Biochemist: The target is a DUF3630 family protein from Gammaproteobacteria, with this sequence: MKLIDVVSDLSKLDGDHTIYAVEPFSPDSEVVVTLEPESGELPTQAFSIDARYFIEVFIASDFIADWSNGLSKLPSPEETCLRLIEYAEKDA

The starting binder is this nanobody, numbered sequentially along its chain: QLQLVESGGGLVQAGGSLRLSCTASGSTVNSGWFRQGPGKEREFVAVIGSGDKNRYYVDSVKGRFTISRDNAKNTLYLQMNSLKSEDTAVYYCAALLTSYDTYNYWGKGTRVTVSS

Backbone model:
Amino acid sequence: MKLIDVVSDLSKLDGDHTIYAVEPFSPDSEVVVTLEPESGELPTQAFSIDARYFIEVFIASDFIADWSNGLSKLPSPEETCLRLIEYAEKDA
Amino acid sequence: QLQLVESGGGLVQAGGSLRLSCTASGSTVNSGWFRQGPGKEREFVAVIGSGDKNRYYVDSVKGRFTISRDNAKNTLYLQMNSLKSEDTAVYYCAALLTSYDTYNYWGKGTRVTVSS
Repeated sequence: MKLIDVVSDLSKLDGDHTIYAVEPFSPDSEVVVTLEPESGELPTQAFSIDARYFIEVFIASDFIADWSNGLSKLPSPEETCLRLIEYAEKDA
Repeated sequence: QLQLVESGGGLVQAGGSLRLSCTASGSTVNSGWFRQGPGKEREFVAVIGSGDKNRYYVDSVKGRFTISRDNAKNTLYLQMNSLKSEDTAVYYCAALLTSYDTYNYWGKGTRVTVSS
């Protein structure tokens, strides 16, 4: 499962879930989408592929919705994914 | 090449409804609607991703406009309810062919006039 595919179809996912991605973050990064444990630890599935916290699904959706208000043309799925990566890295 | 043809524009009273259509000559990955009002820059209205799962709207139309798509007919729709004078604009259909290509294909536009 690649980051671009997850970002392109966020509405399929539970908003309370967290996206974990293999660094360096790119549209082709392997990802795990799962509930963050109450402890805040890295989930076993993310640890097993060396994925790191990327962003929560609802935060990603909210960012894309807000960013969309200023668009003058359609972004490609790749452009949207790269913009989300930029956003997520700056908040780290 | 992709061709996009809009239809369904017209004159409508405030509070009324219109449905815009945009027929594409082939399959698309993302498609959406933009509008340009008198003396304004073109602004985003709504977008739908592949299929009909991801939909985003400009804040000013949320709850009033609904974007949808019929992939079997390569047709994009915009249902516009509770129309306001601020919605007066030329509405343009836009679409992308691939997930990695940034080139937008555009229709010629369809005019919507909302009278008080």

Every structure and change in binding here is computed, not measured.

What happens with alanine in place of the binder's Val47?

Structural biologist: That is predicted to be strongly deleterious, so the starting design remains our reference, the best so far. Val47 rests against target Leu74. The variant has no reliable pose, but the smaller alanine probably leaves a gap beside that leucine.

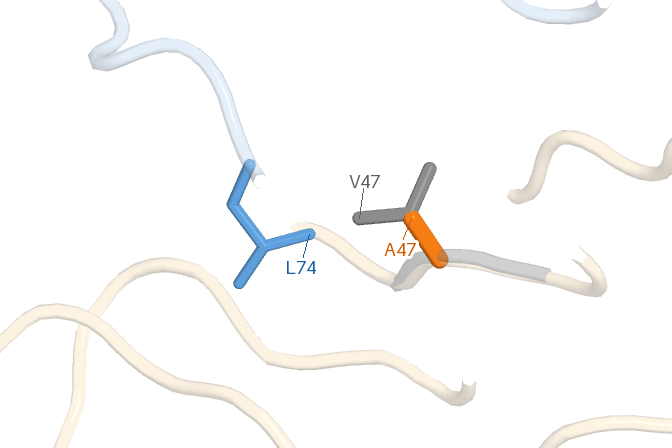
Alanine in place of Val47 near target Leu74, overlaid on the reference pose, with the old side chain gray, the new one orange and the target blue. These views use one predicted model apiece and draw its polar contacts as dashes; only those that persist from model to model count as bonds in the text.

Biochemist: And aspartate in place of the binder's Asn54?

Structural biologist: The prediction is neutral, and the reference stays. Asn54 hydrogen-bonds to the backbone of target Ser8. Aspartate bonds instead to the target's Leu10 and Ser11 backbone and Ser11 side chain, but repulsion from nearby target Asp9 may cancel the gain.

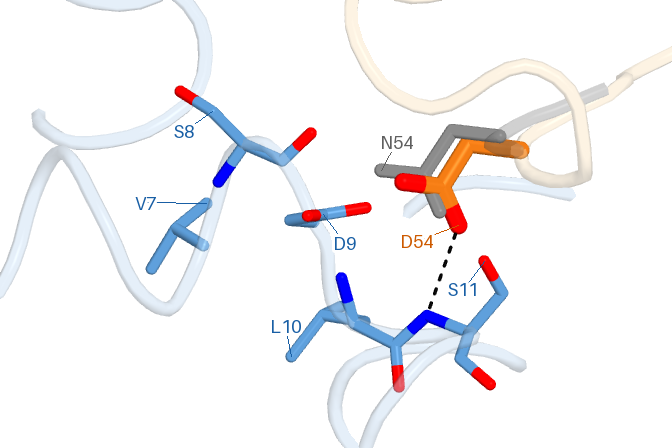
Aspartate in place of Asn54, beside target residues Val7 to Ser11.

Biochemist: What about glycine in place of the binder's Lys53?

Structural biologist: It is predicted to be beneficial and becomes the reference. A backbone hydrogen bond to target Ser11 goes, while binder Asn54 gains one to the backbone of target Val7. Farther away, target Leu71 loses its contact with binder Phe34 and its backbone bond to binder Phe44. Glycine's flexibility may let the loop seat Asn54 better.

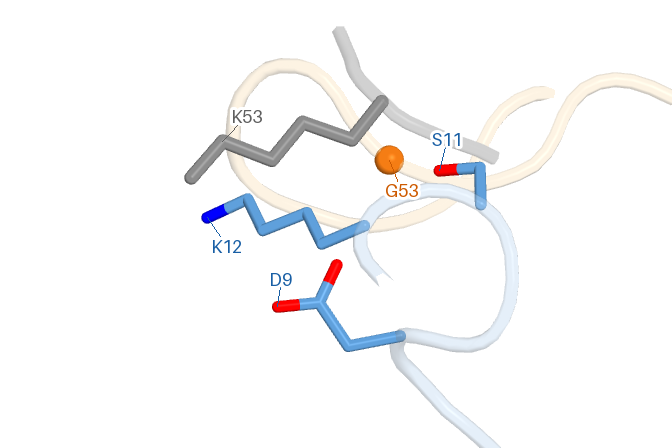
Glycine in place of Lys53, with target Asp9, Ser11 and Lys12.

Biochemist: Suppose the binder has leucine in place of Asn54 and aspartate in place of Tyr100?

Structural biologist: Together they are predicted to be deleterious, and neither is kept. Leucine cannot make asparagine's side-chain hydrogen bonds to target Val7, Leu10 and Ser11, although the neighbouring binder backbone finds new ones to target Ser11 and Lys12. Aspartate gives up tyrosine's packing against target Ile4 and Glu78, and binder Ser99 loses its backbone bond to that glutamate. Either substitution could be responsible.

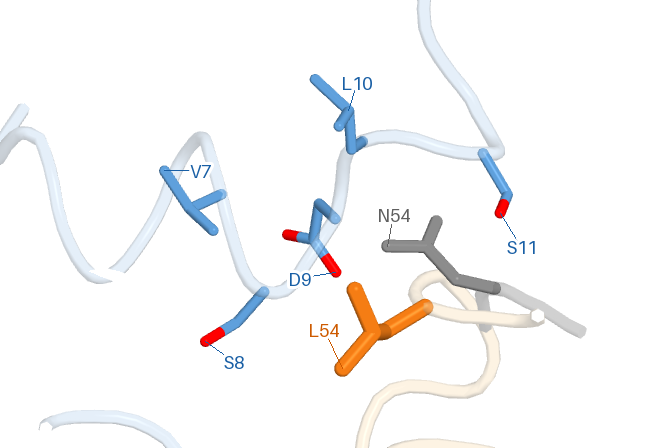
Leucine in place of Asn54, beside target residues Val7 to Ser11.

Biochemist: How does arginine in place of the binder's Asn54 fare?

Structural biologist: It comes out as strongly deleterious in the prediction. No dependable pose emerges, but arginine is plausibly too long to reproduce asparagine's close hydrogen bonds with the target backbone.

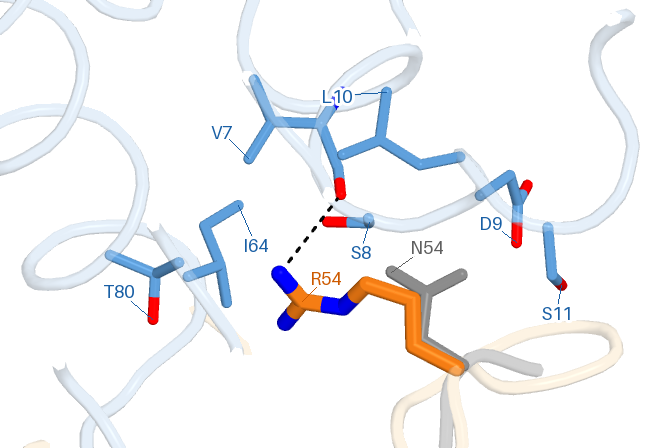
Arginine in place of Asn54, with target Val7 to Ser11, Ile64 and Thr80.

Biochemist: And phenylalanine in place of the binder's Tyr100?

Structural biologist: A strongly deleterious effect is predicted. Tyrosine lies against target Ile4 and Glu78, whereas phenylalanine holds no lasting contact. The missing hydroxyl may help position the ring, though the contacts don't explain why this fares worse than the pair containing aspartate here.

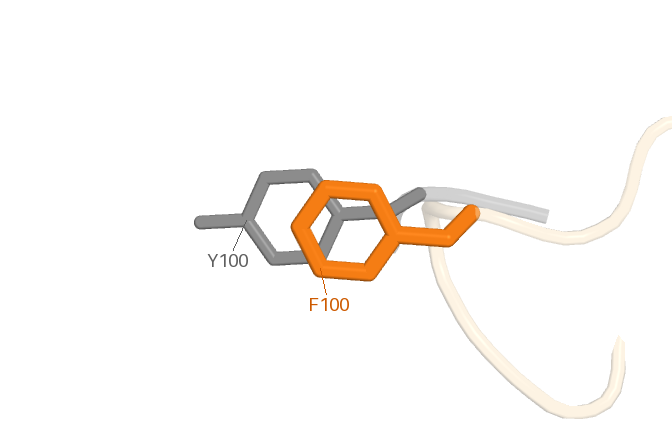
Phenylalanine in place of Tyr100, with the reference binder overlaid on the variant's pose.

Biochemist: What does serine in place of the binder's Thr98 do?

Structural biologist: This substitution is predicted to be beneficial, and it joins Gly53 in the reference. Threonine only grazes target Pro77, and serine, a methyl group smaller, only grazes target Ser76 and Pro77. Those contacts don't account for the gain.

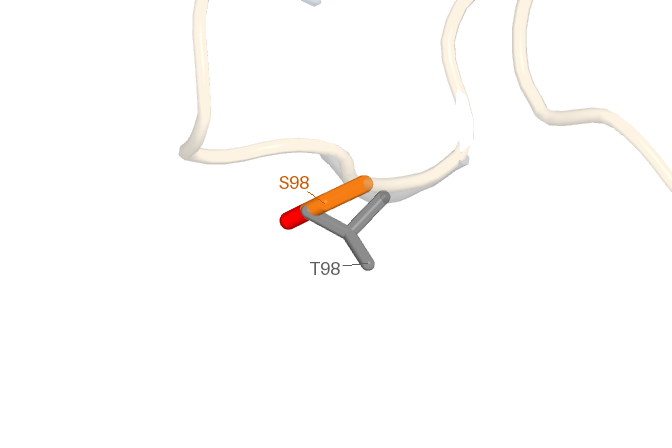
Serine in place of the binder's Thr98.

Biochemist: And serine in place of the binder's Gly32?

Structural biologist: There, serine is predicted to be strongly deleterious. Gly32 sits just within reach of target Leu74. The variant cannot be placed with confidence; perhaps there is no room for a side chain.

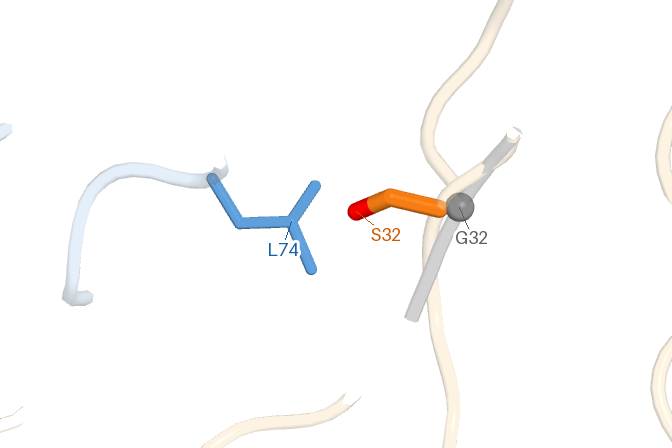
Serine in place of Gly32 near target Leu74, overlaid on the reference pose.

Biochemist: What if the binder carries isoleucine in place of Asn54 and methionine in place of Asn104?

Structural biologist: The pair is predicted to be strongly deleterious, with no trustworthy pose. In the reference, binder Asn104 lies against target Lys73 and Leu74 and hydrogen-bonds to the latter's backbone. Both substitutions replace an amide that bonds to the target backbone with a nonpolar group, a likely cost, but their effects cannot be separated.

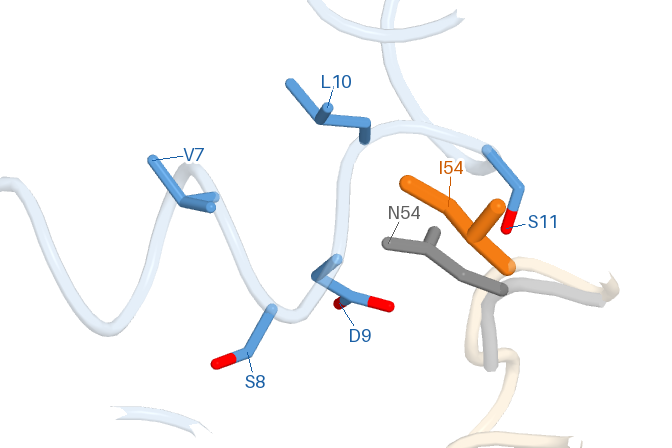
Isoleucine in place of Asn54 near target Val7 to Ser11, overlaid on the reference pose.

Biochemist: How about valine in place of the binder's Tyr56?

Structural biologist: Valine is predicted to be strongly deleterious. Tyrosine covers Ile64 and Ala65 on a target helix, while valine reaches only Ala65. Binder Phe44 also leaves target Leu71, and binder Asp59 loses its hydrogen bonds to target Asn69, suggesting that the large ring steadies this whole side of the interface.

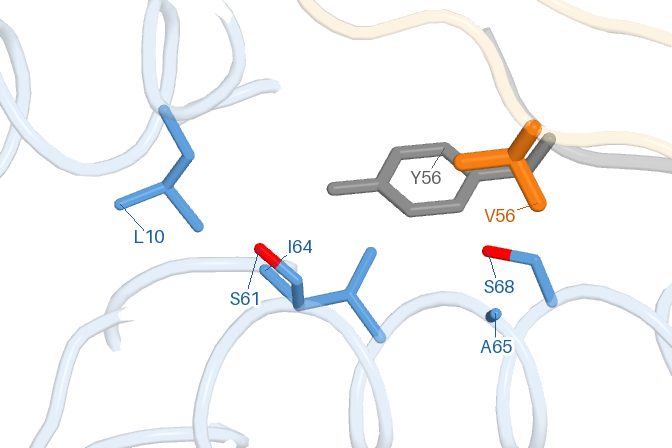
Valine in place of Tyr56, with target Leu10, Ser61, Ile64, Ala65 and Ser68.

Biochemist: And lysine in place of the binder's Asn104?

Structural biologist: The predicted effect is strongly deleterious, and the pose is uncertain. Lysine probably forfeits the hydrogen bond to the backbone of target Leu74 while bringing positive charge near target Lys73.

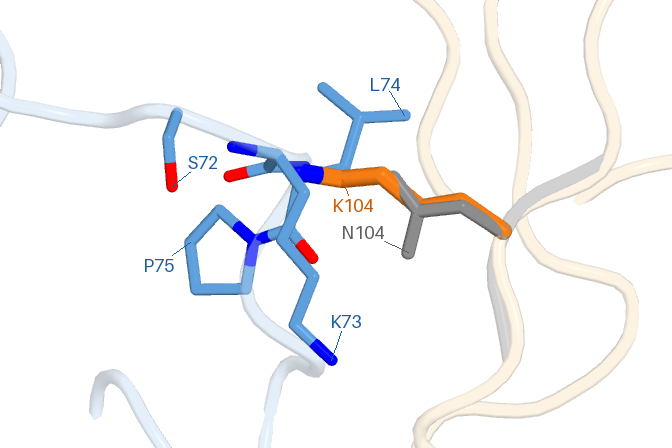
Lysine in place of Asn104 near target Ser72 to Pro75, overlaid on the reference pose.

Biochemist: What comes of threonine in place of Gly49 with aspartate in place of Asn54 in the binder?

Structural biologist: This variant is predicted to be beneficial, and both substitutions enter the reference. Gly49 has no consistent target contact, but threonine hydrogen-bonds to the backbone of target Ser8. Aspartate keeps the bonds to target Leu10 and Ser11, loses the one to Val7, and sits near the like-charged Asp9. Its earlier neutral result points toward threonine as the source of the gain, but that was in a different reference, so the credit is uncertain.

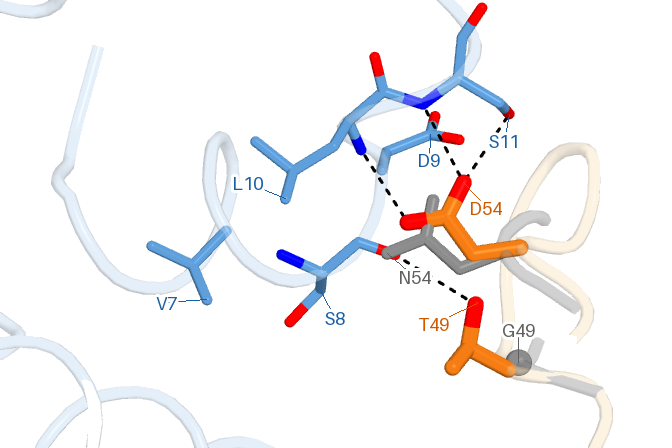
Threonine in place of Gly49 and aspartate in place of Asn54, beside target Val7 to Ser11.

Biochemist: What about leucine in place of the binder's Gly53?

Structural biologist: That is predicted to be deleterious, so glycine stays. Both residues merely brush target Asp9 and Ser11. Since glycine outranks lysine as well, backbone freedom may matter more here than side-chain contact.

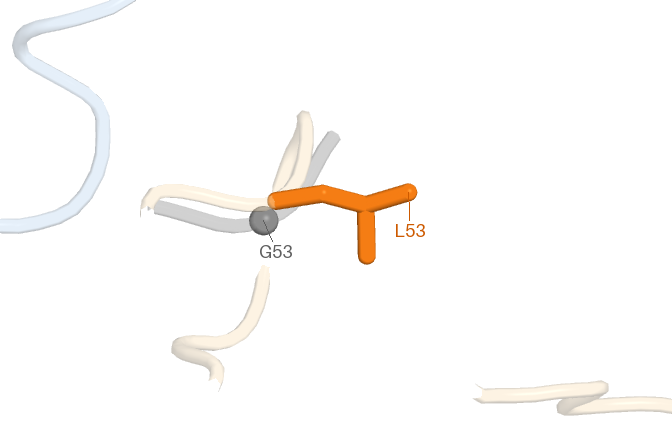
Leucine in place of the binder's Gly53.

Biochemist: And isoleucine in place of the binder's Ser99?

Structural biologist: The prediction is strongly deleterious. Serine nestles against target Pro77 and makes a backbone-to-backbone hydrogen bond with target Glu78. A bulky, branched side chain may prevent that close approach, though there is no reliable pose to show it.

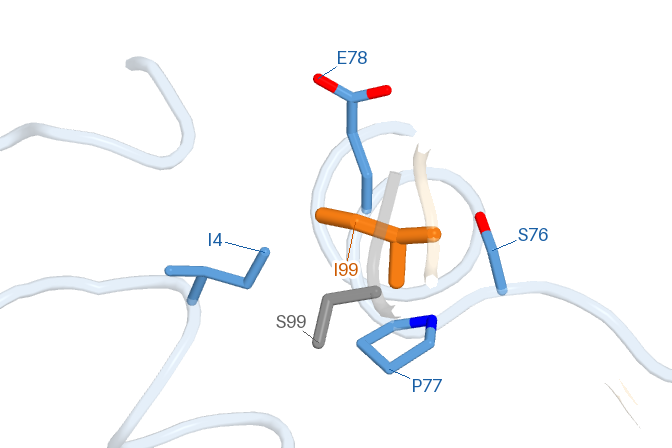
Isoleucine in place of Ser99 near target Ile4 and Ser76 to Glu78, overlaid on the reference pose.

Biochemist: How does glutamine in place of the binder's Thr102 compare?

Structural biologist: It is predicted to be neutral and is not carried forward. Both polar side chains lean on target Glu79, so that contact seems to tolerate a change in length.

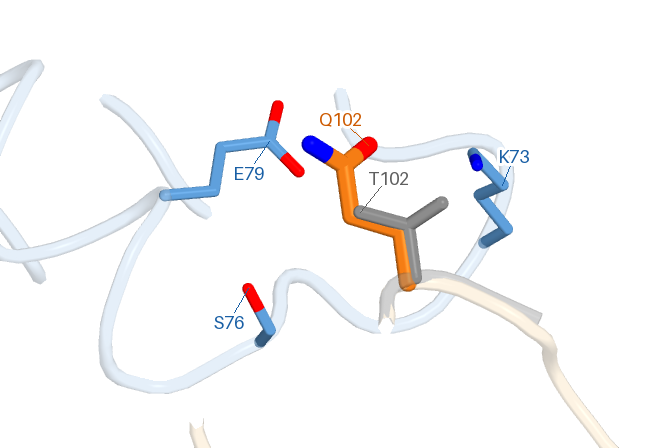
Glutamine in place of Thr102, with target Lys73, Ser76 and Glu79.

Biochemist: And tyrosine in place of the binder's Asp101?

Structural biologist: Tyrosine is predicted to be strongly deleterious, leaving no convincing pose. Aspartate hardly reaches target Ser76, so direct contacts don't explain this. It might help shape the loop that carries binder Ser99 and Tyr100.

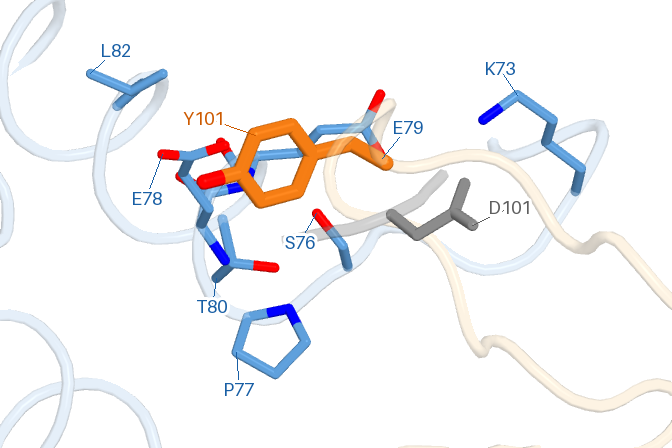
Tyrosine in place of Asp101 near target Lys73, Ser76 to Thr80 and Leu82, overlaid on the reference pose.

Biochemist: Which design ranks highest overall?

Structural biologist: The binder with Thr49, Gly53, Asp54 and Ser98, a combination predicted to be strongly beneficial relative to the start, with a confidently modelled interface. Its sequence is: QLQLVESGGGLVQAGGSLRLSCTASGSTVNSGWFRQGPGKEREFVAVITSGDGDRYYVDSVKGRFTISRDNAKNTLYLQMNSLKSEDTAVYYCAALLSSYDTYNYWGKGTRVTVSS

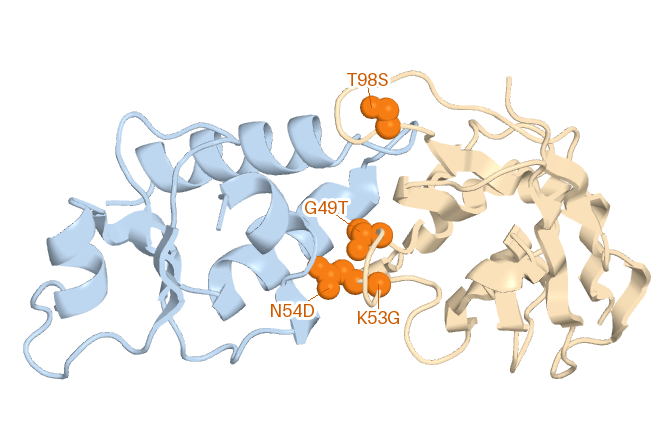
The whole final complex, with the target pale blue, the binder pale orange and side chains that differ from the start as orange spheres.

Biochemist: So what does this target want from a binder?

Structural biologist: The predictions favor a hydrophobic surround for target Leu74, supplied by binder Phe34, Val47, Ala94 and Leu96, with glycine kept at nearby position 32. They also favor the binder's tyrosines against the helices: Tyr56 on target Ile64 and Ala65, and Tyr100 on target Ile4 and Glu78.

Where the target offers backbone to bond with, they favor short polar residues. Binder Thr49 and aspartate or asparagine at 54 meet the target stretch from Val7 to Ser11, while binder Ser99 meets target Glu78 and binder Asn104 meets target Leu74. The binder's Gly53, Ser98 and Asp101 are preferred despite scant contact, and position 102 accepts threonine or glutamine.

In the binder, the predictions argue against shrinking Val47 or Tyr56, removing the hydroxyl of Tyr100, adding bulk at 32, 53, 99 or 101, and putting long, positively charged side chains at 54 or 104.